An arginine on one strand of the target, a minor capsid protein from Bacillales, offers a binder both its backbone for hydrogen bonding and its charged side chain for a salt bridge.

Target sequence: MPSDFIDDMANHLEAKFTLFDSFSVDVLPEDLNAITIRRTPAAPLERYLDDSRDWIIAFQILVKHQNQGQAIDTMNQLTIYLDELGPNAVTSADGSYQFIKSEIYTMPLLVEKDSRGSYIYSALFNATITKN

Starting minibinder, 65 residues: SDDDEDRPNLLFAVEDNKLYVFRYDEEEGVYKGKVVDYETQEQTPLPETYTYEEVKALVYEIEYN

A model of the two together, with the target as the first chain:
Amino acid sequence: MPSDFIDDMANHLEAKFTLFDSFSVDVLPEDLNAITIRRTPAAPLERYLDDSRDWIIAFQILVKHQNQGQAIDTMNQLTIYLDELGPNAVTSADGSYQFIKSEIYTMPLLVEKDSRGSYIYSALFNATITKN
Amino acid sequence: SDDDEDRPNLLFAVEDNKLYVFRYDEEEGVYKGKVVDYETQEQTPLPETYTYEEVKALVYEIEYN
Repeated sequence: MPSDFIDDMANHLEAKFTLFDSFSVDVLPEDLNAITIRRTPAAPLERYLDDSRDWIIAFQILVKHQNQGQAIDTMNQLTIYLDELGPNAVTSADGSYQFIKSEIYTMPLLVEKDSRGSYIYSALFNATITKN
Repeated sequence: SDDDEDRPNLLFAVEDNKLYVFRYDEEEGVYKGKVVDYETQEQTPLPETYTYEEVKALVYEIEYN
């Protein structure tokens, strides 16, 4: 199912990098330092005339950290890696899809410094998958 | 409702190049919102306040309508 992609991507990124935390899904925790991934709306799904199983999955990554440099470095590391990530880089745990690519949609944005001094950054991405 | 122990401090909605941010204000007991533009980085506070149920509905409306 396409909804499993978010978990697969999170697991992939956790395996690829030594991150200061594991990914939370959908909700940014109240912890001072946290990383979140969540699905966001994509532009209307483009129809591929020869194969209607191609999907665009938009997602957001949020990075929150007390140390601004750590928040920036973590977000930049993730965005550079995810931009133009190529075929089969992410493995579908249940074999339900094939990963084709991901790319950055927006540059990292400082959302705010919260009242406890944590810095929150956000970036948006598009992934393309083919359902099996 | 006072039964919602899963109420998050922050909710987000994305529309085009805009990020809606809703933060729970513990002193007022409501969510306050702002819009952040990814391209210009301009931040604009929203004039209204919201209950949790209202923010959930609004986030859904922004992202799926």

That arginine is target Arg38, whose backbone meets binder Phe12 and whose charge pairs with binder Glu63. Each mutant below is made from, and compared with, the best design so far, called the working design. All structures are predicted, and each edit's effect is inferred from the computed interface rather than measured.

## Mutant 1: Gln43

This mutant carries phenylalanine in place of Gln43, and it is predicted to be the weaker binder. The glutamine, on the binder's fourth strand, hydrogen-bonds to the backbone of target Val111. Phenylalanine cannot make that bond and finds no lasting contact instead, which probably explains the loss.

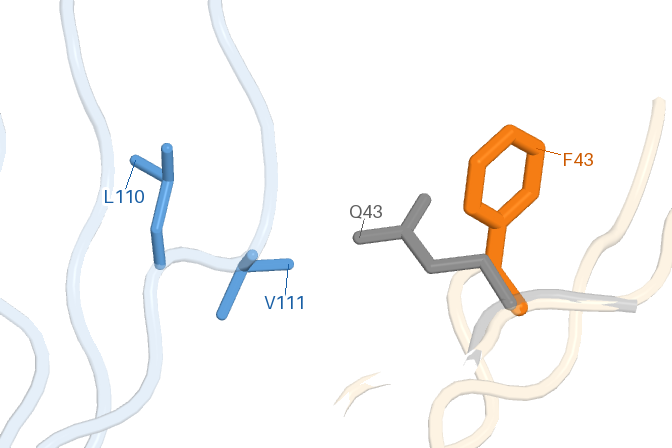
Phenylalanine (orange) in place of Gln43 (gray), with target Leu110 and Val111 in blue. The close-ups each come from a single predicted structure, whose polar contacts are dashed; a bond that most other predictions lack is treated as absent in the text.

## Mutant 2: Pro45 and Glu63

For aspartate in place of both Pro45 and Glu63, the predicted verdict is strongly unfavorable. Pro45 has no regular target partner, whereas Glu63, on the binder's helix, pairs with target Arg38 and rests against target Pro41. The mutant cannot be placed reliably on the target, and this pair alone cannot tell us which edit matters.

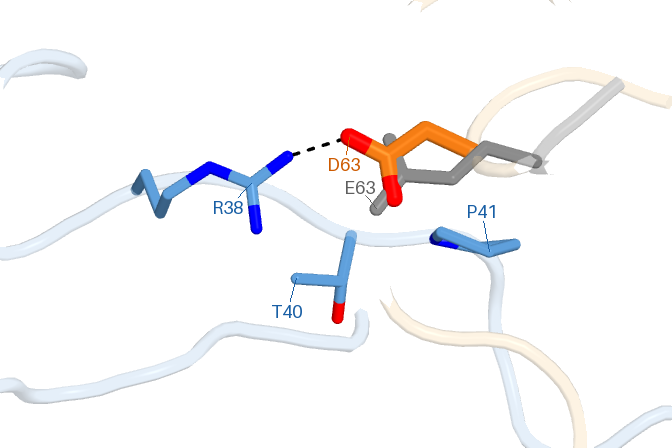
Aspartate in place of Glu63, with target Arg38, Thr40 and Pro41.

## Mutant 3: Gln43 and Glu63

With phenylalanine in place of Gln43 and aspartate in place of Glu63, the complex shows severely impaired binding in the prediction. Its arrangement is again uncertain. The phenylalanine alone costs less, so suspicion falls on the aspartate.

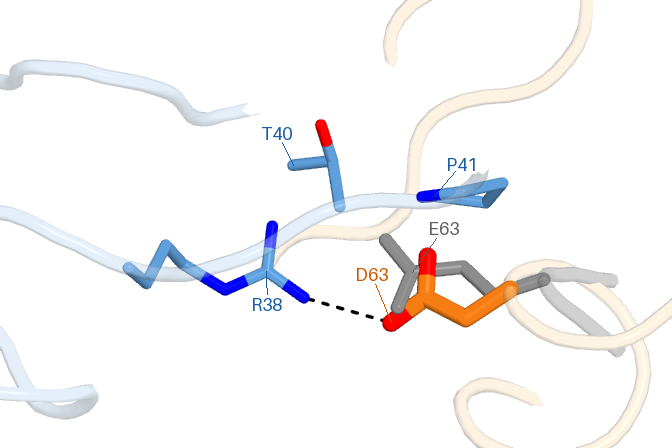
Aspartate in place of Glu63, beside target Arg38, Thr40 and Pro41.

## Mutant 4: Phe12

Putting arginine in place of Phe12 gives a far weaker predicted binder. The original ring, on the binder's first strand, lies against target Leu28 and Leu62, while the mutant has no dependable docking position. A positive charge plausibly suits neither these oily side chains nor nearby target Arg38.

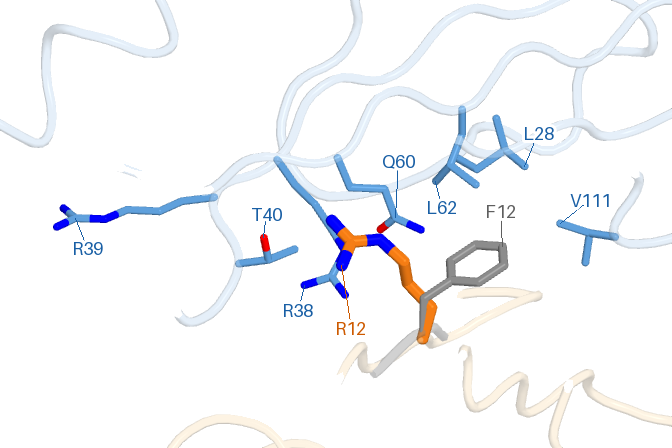
Arginine in place of Phe12, overlaid on the earlier design's pose, with target Leu28, Arg38 and Leu62.

## Mutant 5: Glu63

Taking aspartate in place of Glu63 alone, the computed verdict is strongly unfavorable. No trustworthy bound arrangement emerges, so this edit is enough to account for mutants 2 and 3. Aspartate keeps the charge that pairs with target Arg38 but is one carbon shorter, suggesting that geometry matters here.

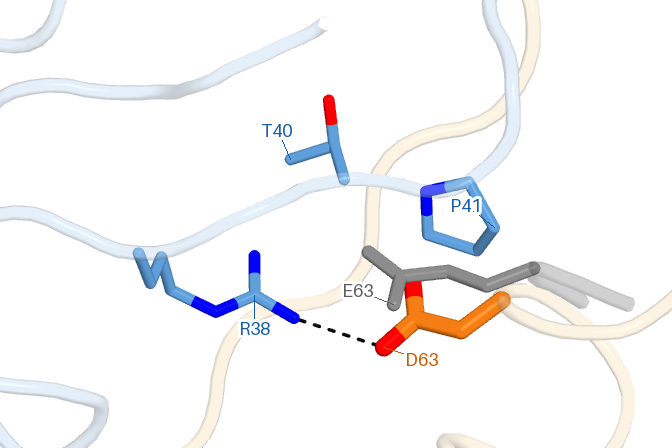
Aspartate in place of Glu63, near target Arg38, Thr40 and Pro41.

## Mutant 6: Asn17 and Tyr38

With proline in place of Asn17 and methionine in place of Tyr38, both in binder loops, the complex shows improved predicted binding. The tyrosine touches target Thr106, Leu109, Ser122 and Leu124, hydrogen-bonding to the serine; the flexible, nonpolar methionine keeps only Thr106 and Leu124. Asn17 grazes target Tyr105 and Thr106, while proline makes no persistent contact.

Elsewhere, binder Asp16 now leans on and hydrogen-bonds to target Tyr105, and binder Arg23 bonds to the backbone of target Lys113. Binder Asn9 loses its hydrogen bond to target Glu30, and binder Val21 and Val36 ease away from target Val111 and Leu109. The loops may settle more comfortably, but neither edit can be credited separately. Both enter the working design.

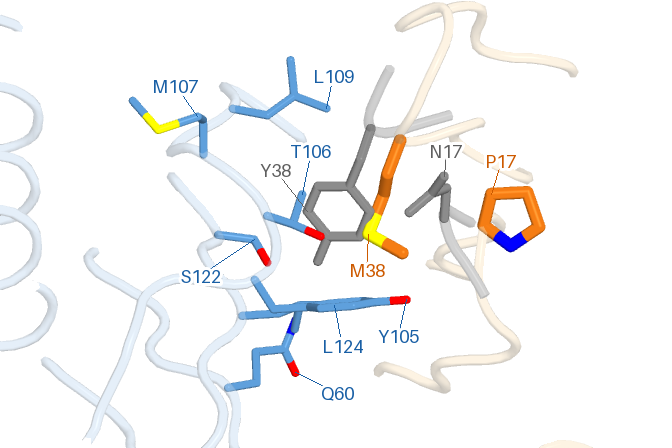
Methionine in place of Tyr38 and proline in place of Asn17, with target Tyr105, Thr106, Leu109, Ser122 and Leu124.

## Mutant 7: Leu10 and Val14

Built with lysine in place of Leu10 and leucine in place of Val14, this mutant is expected to bind more weakly. Leu10 only skims the target, whereas lysine lies along target Glu112, Asp114 and Ile120 and forms a salt bridge with Glu112. Leu14 keeps valine's partners, target Thr40 and Leu124. Binder Val36 gains contact with target Val111, and binder Arg23 loses its backbone bond. These contacts do not readily explain the decline, and neither edit is kept.

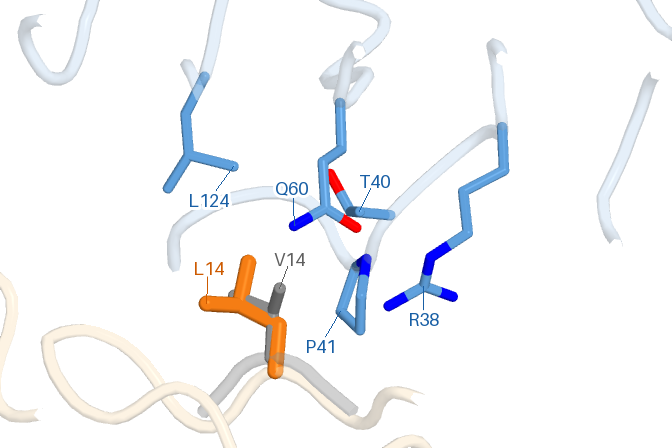
Leucine in place of Val14, with target Thr40 and Leu124.

## Mutant 8: Phe12 and Met38

For isoleucine in place of Phe12 and valine in place of Met38, the modelled verdict is strongly unfavorable. Isoleucine retains the backbone bond to target Arg38 and contact with target Leu62, but loses target Leu28. Valine keeps target Thr106 and trades target Leu124 for Leu109, while binder Leu19 slips off target Val111. Poorer hydrophobic packing is a plausible cause, though either edit could be responsible.

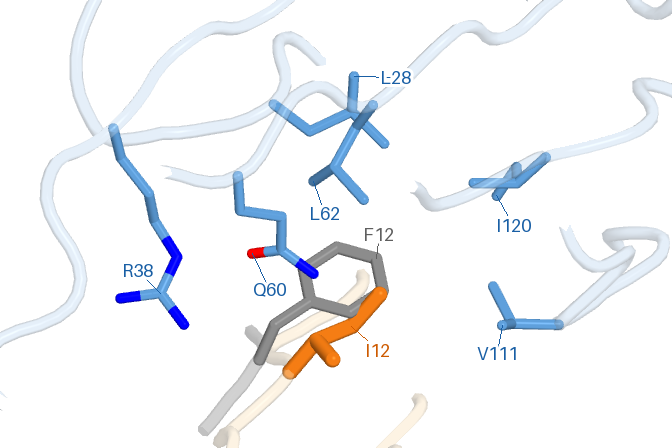
Isoleucine in place of Phe12, with target Leu28, Arg38 and Leu62.

## Mutant 9: Phe12

With valine in place of Phe12, predicted binding is severely impaired. The backbone bond to target Arg38 survives, but the small side chain no longer fits against target Leu28 or Leu62. New contacts, binder Leu10 with target Ile120 and binder Tyr64 with target Pro41, apparently cannot make up for the ring.

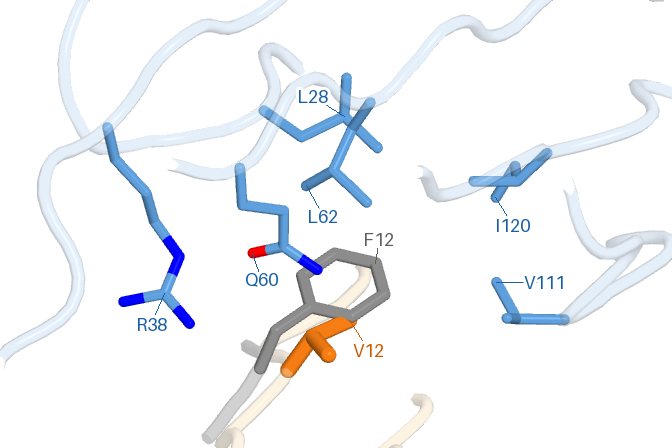
Valine in place of Phe12, with target Leu28, Arg38 and Leu62.

## Mutant 10: Val14 and Glu63

This mutant has asparagine in place of Val14 and tyrosine in place of Glu63, and is computed to be much the weaker binder. Its placement is too uncertain to read contacts from. One edit puts a polar amide where valine meets target Thr40 and Leu124, and the other removes the charge facing target Arg38; either could hurt.

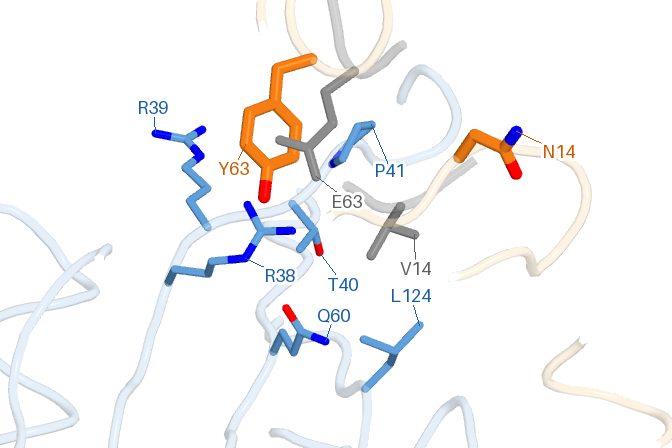
Tyrosine in place of Glu63 and asparagine in place of Val14, overlaid on the earlier design's pose, with target Arg38, Thr40, Pro41 and Leu124.

## Mutant 11: Glu63

Looking at histidine in place of Glu63, the predicted verdict is strongly unfavorable. The binder has no well-defined position on the target. Histidine cannot supply a negative charge for target Arg38, which likely contributes.

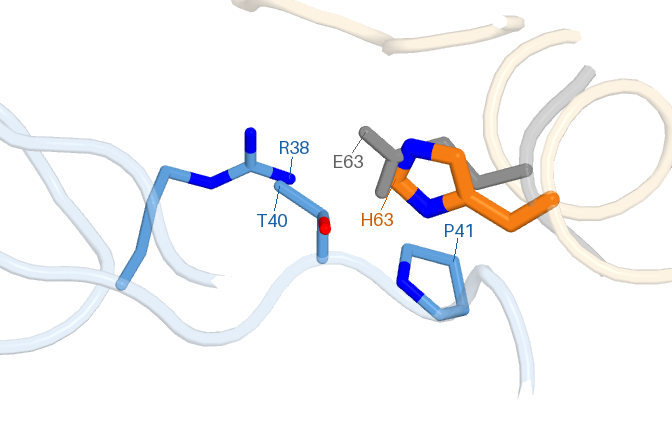
Histidine in place of Glu63, with target Arg38, Thr40 and Pro41.

## Mutant 12: Glu63

With aspartate in place of Glu63, now in the updated working design, the complex again shows greatly impaired predicted binding. This time aspartate keeps both the salt bridge to target Arg38 and the contact with target Pro41, so the contacts do not explain the drop. Perhaps the shorter side chain makes them with poorer geometry.

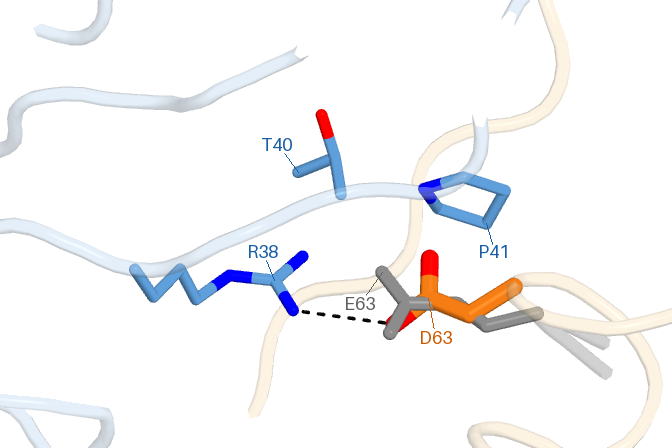
Aspartate in place of Glu63, alongside target Arg38, Thr40 and Pro41.

## Mutant 13: Val14

Alanine in place of Val14 yields a weaker binder in the prediction. Valine sits against target Thr40 and Leu124, whereas alanine merely brushes them and target Arg38 and Pro41. Binder Arg23 also loses its backbone bond. A lone methyl group probably leaves this spot underfilled.

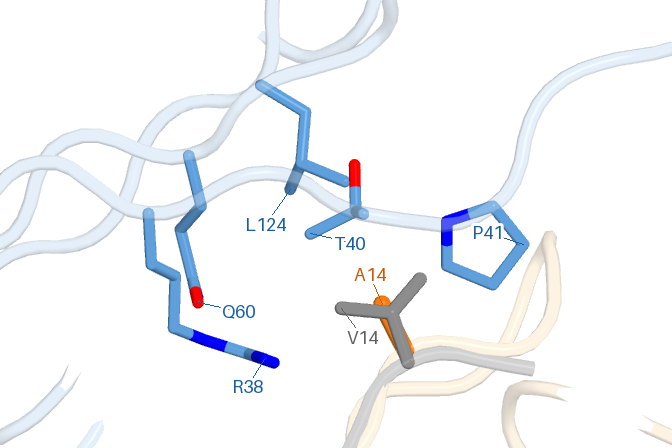
Alanine in place of Val14, with target Arg38, Thr40, Pro41 and Leu124.

## Mutant 14: Arg7

For methionine in place of Arg7, the computed verdict is about neutral. Either side chain in this binder loop hardly reaches target Glu30. The bond from binder Arg23 to target Lys113 disappears here too, so its loss is a doubtful explanation for other mutants' declines. The working design keeps Arg7.

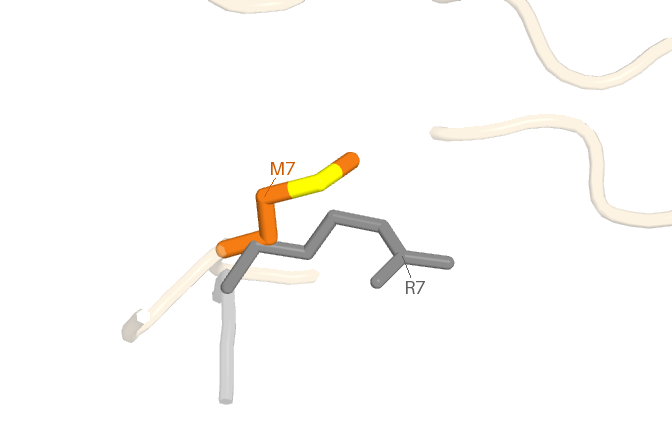
Methionine in place of Arg7, with no target residue close enough to draw.

## Mutant 15: Phe12 and Val21

With tyrosine in place of Phe12 and serine in place of Val21, modelled binding is severely impaired. Tyrosine holds on to target Leu62 and the Arg38 backbone but loses target Leu28. Serine, like valine, only grazes target Val111 and Glu112, while binder Lys34 now presses against that Val111. Tyrosine's hydroxyl may suit the leucine patch poorly, but the edits are not tested apart.

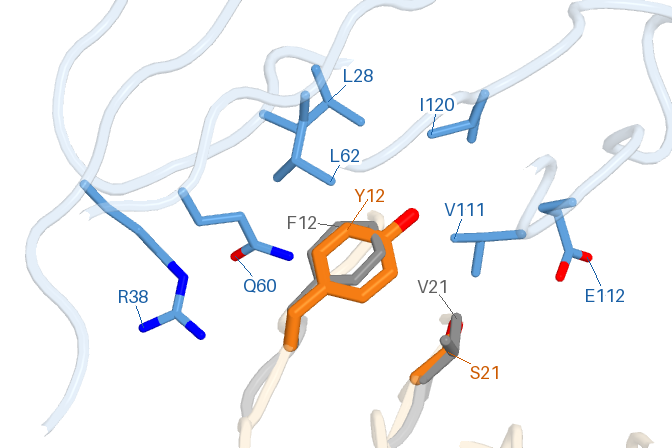
Tyrosine in place of Phe12 and serine in place of Val21, with target Leu28, Leu62, Val111 and Glu112.

## Mutant 16: Leu10

The mutant with tyrosine in place of Leu10 is predicted to be the stronger binder. Leucine, on the binder's first strand, scarcely reaches target Leu28, Glu112 and Ile120. Tyrosine lies against target Glu112, Asp114 and Ile120 and hydrogen-bonds to Glu112. A broad ring with a polar tip seems to suit this partly oily, partly acidic surface, and the edit is kept.

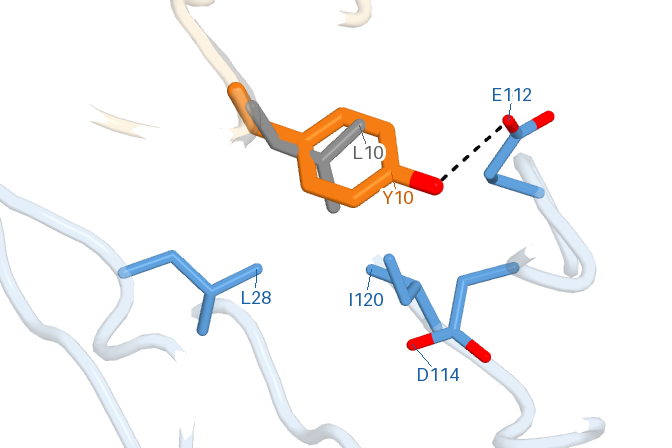
Tyrosine in place of Leu10, with target Leu28, Glu112, Asp114 and Ile120.

## What the predictions favor

The best design overall combines Tyr10, Pro17 and Met38. It is predicted to bind far better than the starting design, with a confidently modelled interface.

Final sequence: SDDDEDRPNYLFAVEDPKLYVFRYDEEEGVYKGKVVDMETQEQTPLPETYTYEEVKALVYEIEYN

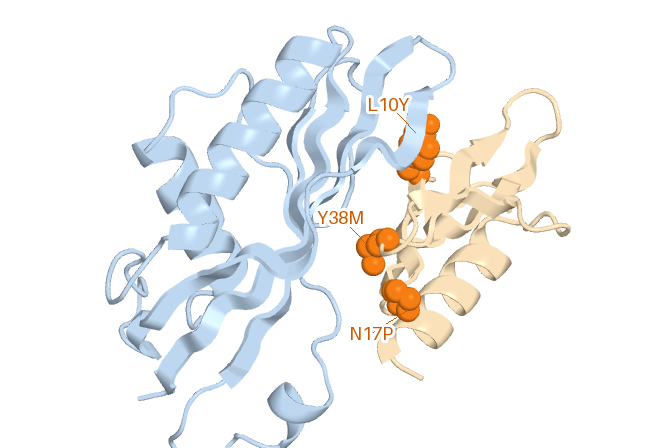
The final complex, with the target pale blue, the binder pale orange and side chains that differ from the start as orange spheres.

The predictions favor a binder anchored around target Arg38. Binder position 12 calls for phenylalanine, spanning target Leu28 and Leu62, and position 63 for glutamate, pairing with the arginine. Nearby, binder position 14 does best with valine against target Thr40 and Leu124.

Around this core, they favor the binder's Tyr10 beside target Glu112, its Gln43 for hydrogen bonding to the target backbone (at Leu110 in the final complex), and its Pro17 and Met38 as a pair. They argue against shrinking or charging binder position 12, trimming position 14, putting phenylalanine at position 43, or replacing Glu63, even with an aspartate of the same charge.